Q: The target is a SpaA-like prealbumin fold domain-containing protein from Cytophagales, possibly a single domain of it: MSFANFSFTNTDRTDDQIFNTNLKLTVLDEMGNPVEGATIKLYENEEDYNASENHIKEVFKTDKRGRVTIKDLDAEKYFVNVEKGDLNNYMTGNIVGPLENAKLNKANIIIN

The starting binder is a nanobody: EVQLVESGGGLVQAGGSLRLSCVASGITIDDGFMAWYRQPPGNERDWVATIVDDLTFYADSVKGRFTVSRDNAKNTLYLQMNSLEPEDTATYYCWDVEHEIWGQGTLVTVSS

Backbone model:
Amino acid sequence: MSFANFSFTNTDRTDDQIFNTNLKLTVLDEMGNPVEGATIKLYENEEDYNASENHIKEVFKTDKRGRVTIKDLDAEKYFVNVEKGDLNNYMTGNIVGPLENAKLNKANIIIN
Amino acid sequence: EVQLVESGGGLVQAGGSLRLSCVASGITIDDGFMAWYRQPPGNERDWVATIVDDLTFYADSVKGRFTVSRDNAKNTLYLQMNSLEPEDTATYYCWDVEHEIWGQGTLVTVSS
């Protein structure tokens, strides 16, 4: 059994930008290939995540680089469900954060 | 005019080490999905390792012996191969996952 690590880095912003907290997710398989069309649901707390209820915003899908940017986030951390076919992130990590305010935050999610 | 050029292959005795290089031109690899594959004589290409952002992924057969890394200043991908065995004999290719571009390969021969 292998566990994938989250990687969380911030990018700088210019002084003239509108201050939004955004999150770029990259979804990868166990070989590090981008996973296109993976579904992503965000939850603000563990109870909602475990119950699969009350995800915030829409259900997201990754592009052909396995990526999606989720804009205008308010919480410091999120529980994330990612699925594509039979692959999921249940055993590889489901928490993203803590997010830095007014920045583009980045995280990688492994599904297997 | 995008190219990936591998180098560093050669003949090495079992137990030895080699470092392969893959120089990219016409594209920047610093934020991309890069991988190493190998093709043993008479066989199909097998995945070896992938690097994405700060994450690295390895085939079971090479874990602990091979290390993939990237030097963004030189736009170069590396594969450090230690404890080589005859079964590692192959032509090694670098692969740009996003742009779907192969290098021409570099031959590694490991003698007993």

Where do they meet?

A: Mostly along target residues L28 to P34, around R65 and R67, and at N108 and I110. Numbering is sequential along each chain, not an antibody scheme. All structures and binding outcomes here are computed predictions, not measurements.

Q: The first trial makes the binder changes D31->S and L55->Y. D31, in CDR1, forms a salt bridge with target R65, and L55, in CDR2, rests against target N108. What happens?

A: The pair is expected to hurt badly, leaving no reliable pose. A lost charge pair or tyrosine's bulk could be responsible. The start remains the reference, the best design so far, on which each trial builds.

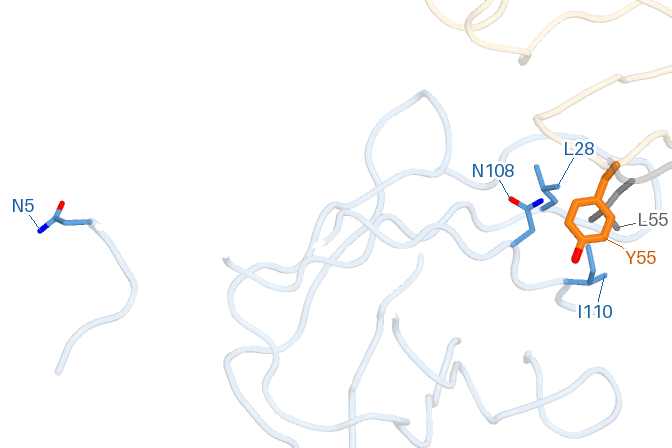
L55->Y near target L28, N108 and I110, with the old side chain gray, the new one orange and target residues blue. Here and below, any dashes link polar atoms that lie close in one sampled model; the discussion ignores those that don't recur across predictions.

Q: What about D31->E with F33->H? Besides D31's salt bridge, CDR1 has F33 lying against target T26, L28, P34, R65 and R67.

A: This is predicted to be advantageous and becomes the reference. E31 has no steady contact, while H33 hydrogen-bonds to the target's G32 backbone. Target R67 switches its salt bridge from binder D53 to E98, and binder V52 loosens from target L28. The new hydrogen bond may contribute, but neither change is isolated.

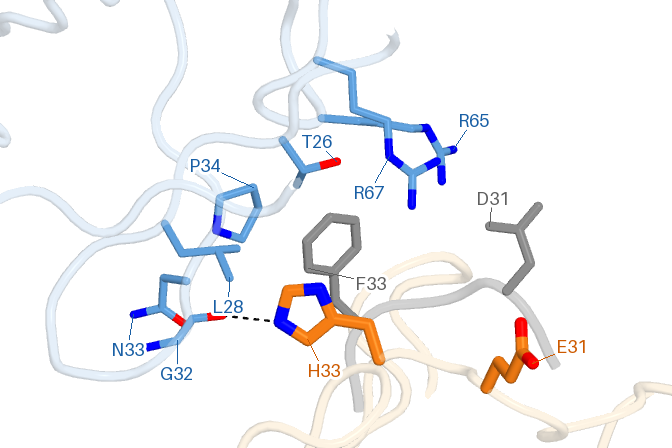
F33->H and D31->E near target G32, P34, R65 and R67.

Q: In CDR3, V97 touches target P34. How does V97->F fare?

A: The calculation strongly favors it, and it is carried forward. F97 reaches target N33 as well as P34, so the broad ring probably covers this loop more fully.

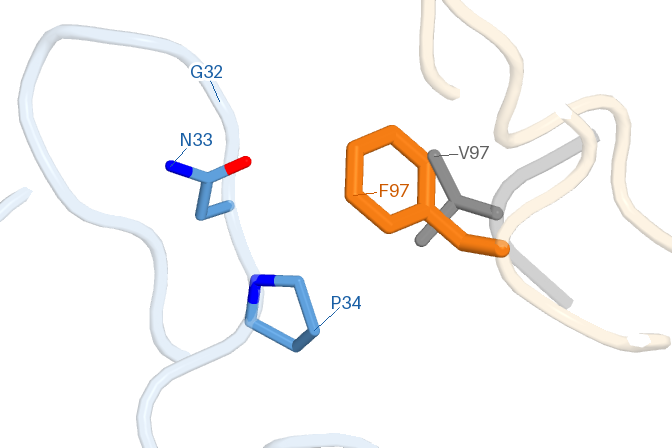
V97->F beside target G32, N33 and P34.

Q: And L55->R with F57->E, in CDR2? L55 meets target N108, and F57 sits against target L28, E30, M31, G32 and I110.

A: They are predicted to be very damaging, and no dependable pose emerges. Glutamate plausibly suits neither the hydrophobic side chains there nor the target's acidic E30.

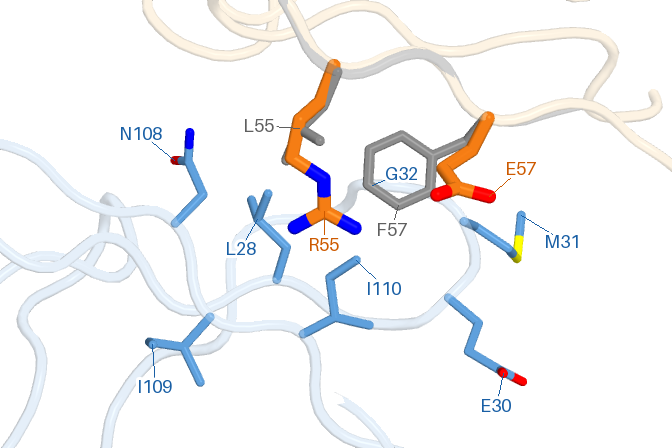
F57->E and L55->R laid onto the reference pose, near target L28, E30, M31, N108 and I110.

Q: F97 covers target N33 and P34. What does F97->I do?

A: It is expected to hurt greatly. I97 keeps only target P34, as valine did, suggesting that these branched side chains lack the ring's reach.

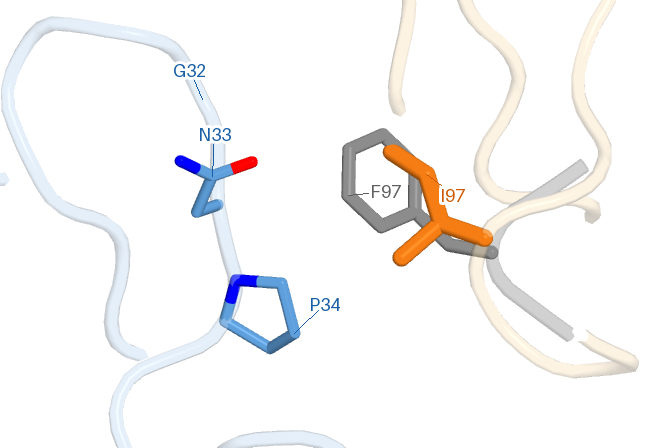
F97->I beside target G32, N33 and P34.

Q: Suppose F57->L and F97->E replace both rings, one on the target's L28 and I110 patch, the other on its N33 and P34?

A: That is heavily disfavored by the calculation. L57 only grazes the patch. E97 keeps target P34 and gains salt bridges to R65 and R67, while binder W47 hydrogen-bonds to the target's M31 backbone. The added polar contacts apparently cannot replace the aromatic packing.

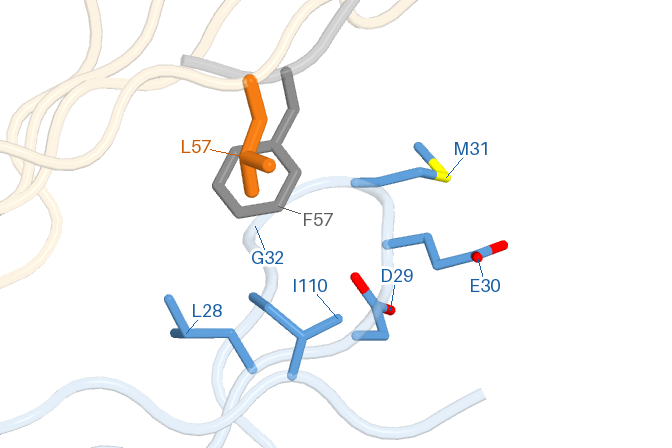
F57->L among target L28 to G32 and I110.

Q: What of F57->R with E98->N? F57 occupies that same patch, and E98, in CDR3, pairs with target R65 and R67.

A: Severe damage is predicted, with no trustworthy pose. The likely costs are the missing ring and the loss of a negative charge facing the arginines.

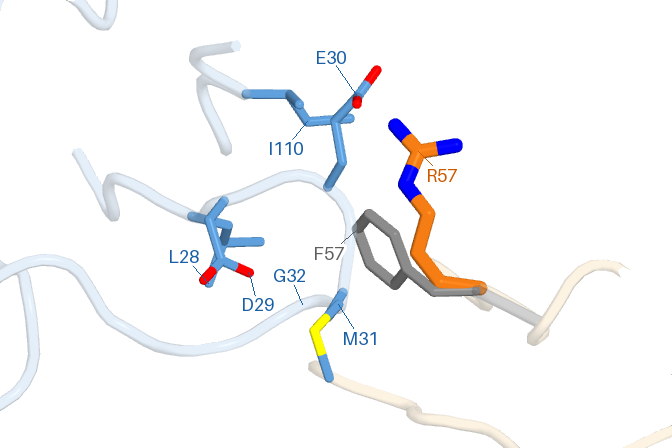
F57->R laid onto the reference pose, among target L28 to G32 and I110.

Q: In CDR2, V52 brushes target L28 and N108, and D53 hydrogen-bonds to that asparagine. How do V52->H and D53->G compare?

A: They are predicted to be tolerated, without real gain, so the reference stands. G53 has no steady contact, but H52 meets target T26 and L28 and hydrogen-bonds to N108, perhaps compensating.

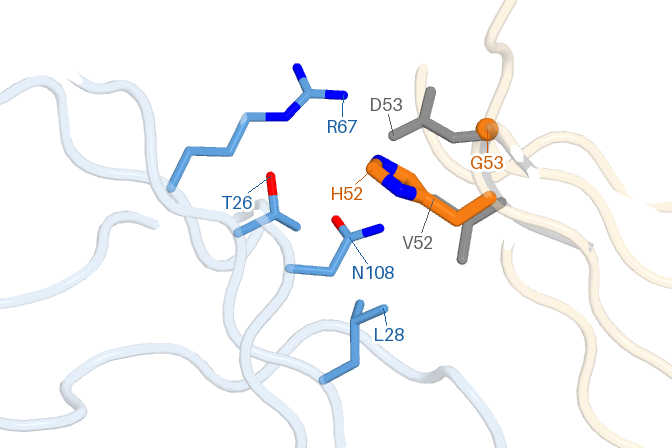
V52->H and D53->G near target T26, L28, R67 and N108.

Q: Binder E31 only skims target K24 and R67. What if E31->R reverses its charge?

A: Predicted binding is about the same, and E31 stays. R31 finds no lasting partner, so charge here seems to matter little.

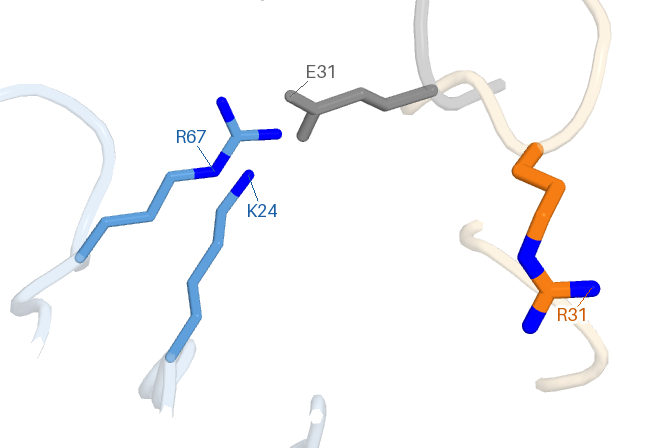
E31->R near target K24 and R67.

Q: How about D53->L and F57->E, where D53 bonds to target N108 and F57 spans target L28 to I110's side of the patch?

A: The calculation sharply disfavors them and cannot place the binder with confidence. Glutamate on a hydrophobic surface is again a suspect, though leucine also cannot supply D53's side-chain hydrogen bond.

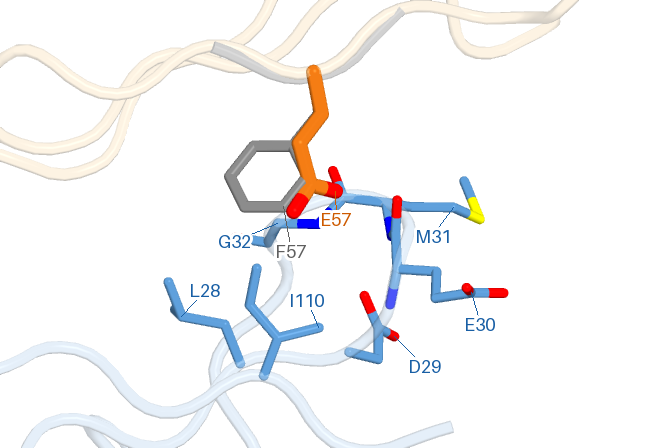
F57->E laid onto the reference pose, among target L28 to G32 and I110.

Q: And F57->G with E98->M, changing the ring on that patch and the acid paired with target R65 and R67?

A: These are expected to hurt severely, again without a credible pose. Glycine offers no side chain and methionine no charge, so both contacts probably suffer.

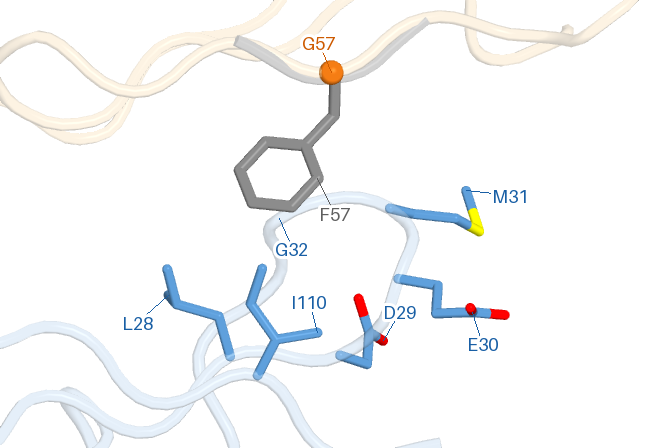
F57->G laid onto the reference pose, among target L28 to G32 and I110.

Q: D53 bonds to target N108, and E100, in CDR3, forms a salt bridge with target K64. What follows from D53->F and E100->P?

A: The pair is predicted to be highly damaging. F53 leans on target N108 without the hydrogen bond, and P100 loses the salt bridge. Proline might also distort CDR3.

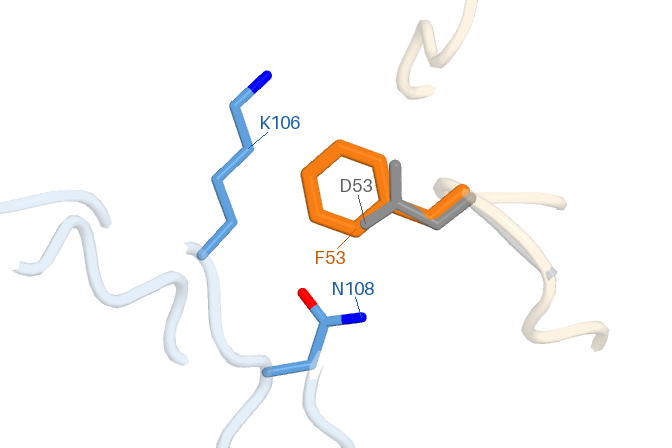
D53->F near target K106 and N108, with the old binder laid onto the new pose.

Q: What about F97->Y, at target N33 and P34, together with E98->D, at target R65 and R67?

A: The calculation is essentially indifferent, so the reference holds. Y97 keeps target P34 and hydrogen-bonds to N33. D98 makes a backbone hydrogen bond with target R65 and a salt bridge with R67. Retaining a ring and an acid seems sufficient here.

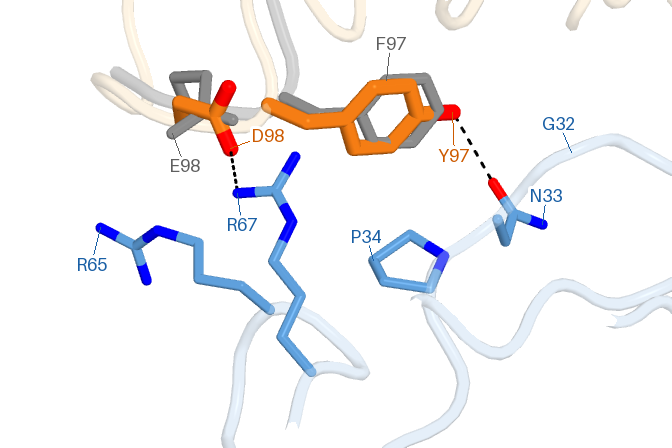
F97->Y and E98->D near target N33, P34, R65 and R67.

Q: Suppose E98->D, facing those arginines, comes with T56->I instead? T56, in CDR2, has no steady target contact.

A: This is expected to help, and both changes enter the reference. D98 again engages target R65 and R67, while I56 has no stable partner. The shorter acid may fit better, or isoleucine may act indirectly; the contacts do not settle it.

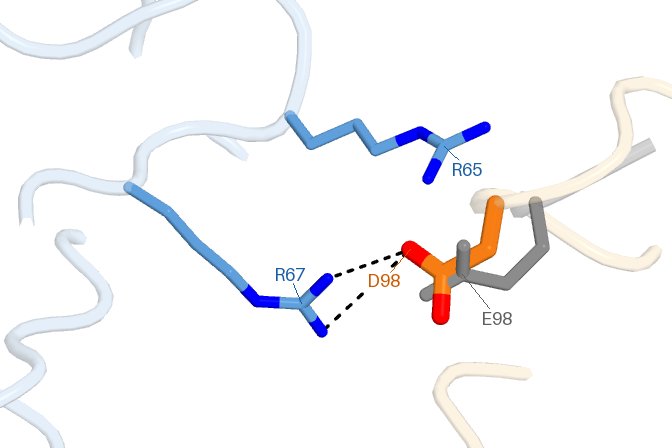
E98->D beside target R65 and R67.

Q: Binder H33 bonds to the target's G32 backbone and touches its P34. What does reverting with H33->F do?

A: It is strongly disfavored by the calculation, with no reliable pose. Phenylalanine cannot make histidine's hydrogen bond, which probably matters in this setting, although the starting design accommodates F33.

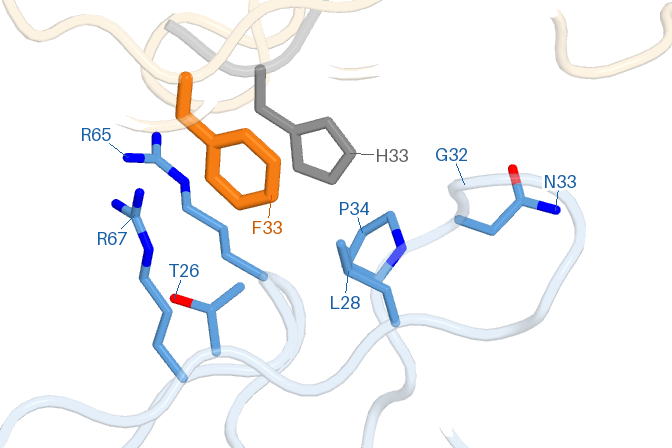
H33->F near target G32, P34, R65 and R67.

Q: And L55->R with F97->Y? L55 rests on target N108, and F97 on target N33 and P34.

A: Together they are expected to hurt considerably. R55 contacts target N108 and I110, and Y97 repeats its earlier contacts. Tyrosine's earlier tolerance casts suspicion on arginine, but the contacts show no clear cause.

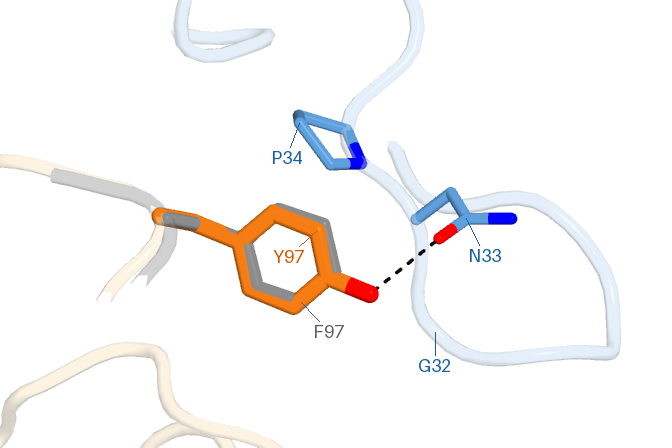
F97->Y beside target G32, N33 and P34.

Q: Binder T28, in CDR1, has no steady contact with the target. Does T28->S matter?

A: It is predicted to be neutral and is not kept. S28 likewise engages nothing consistently, which probably explains why.

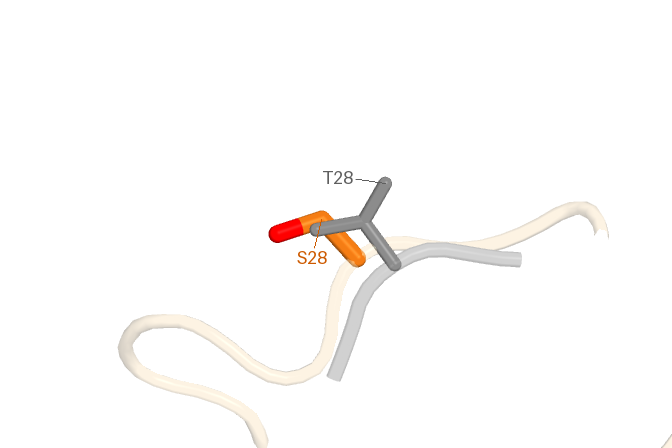
T28->S, with no target residue close enough to draw.

Q: Which design is best overall?

A: The one carrying D31->E, F33->H, T56->I, V97->F and E98->D. It is predicted to bind far better than the start, with a confidently modelled interface: EVQLVESGGGLVQAGGSLRLSCVASGITIDEGHMAWYRQPPGNERDWVATIVDDLIFYADSVKGRFTVSRDNAKNTLYLQMNSLEPEDTATYYCWDFDHEIWGQGTLVTVSS

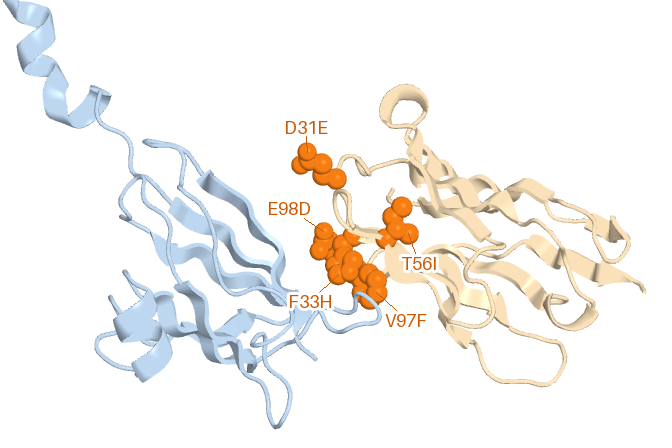
The whole final complex, target pale blue and binder pale orange, with side chains that differ from the start as orange spheres.

Q: What does this target want from a binder?

A: The predictions favor aromatic rings at binder position 57, over target L28, M31 and I110, and at 97, over target N33 and P34. The evidence is more direct for 97, since 57 only changes alongside other positions. They also favor histidine at binder 33 for the target's G32 backbone, and acids at 98 and 100 facing target R67 and K64.

Around these, binder W47 and T50 hold target M31, while binder D53 and L55 meet target N108. Binder positions 28 and 31 appear permissive. The calculations discourage losing either ring or H33, and disfavor every tested pair that replaces L55 or removes the acid at 98 or 100.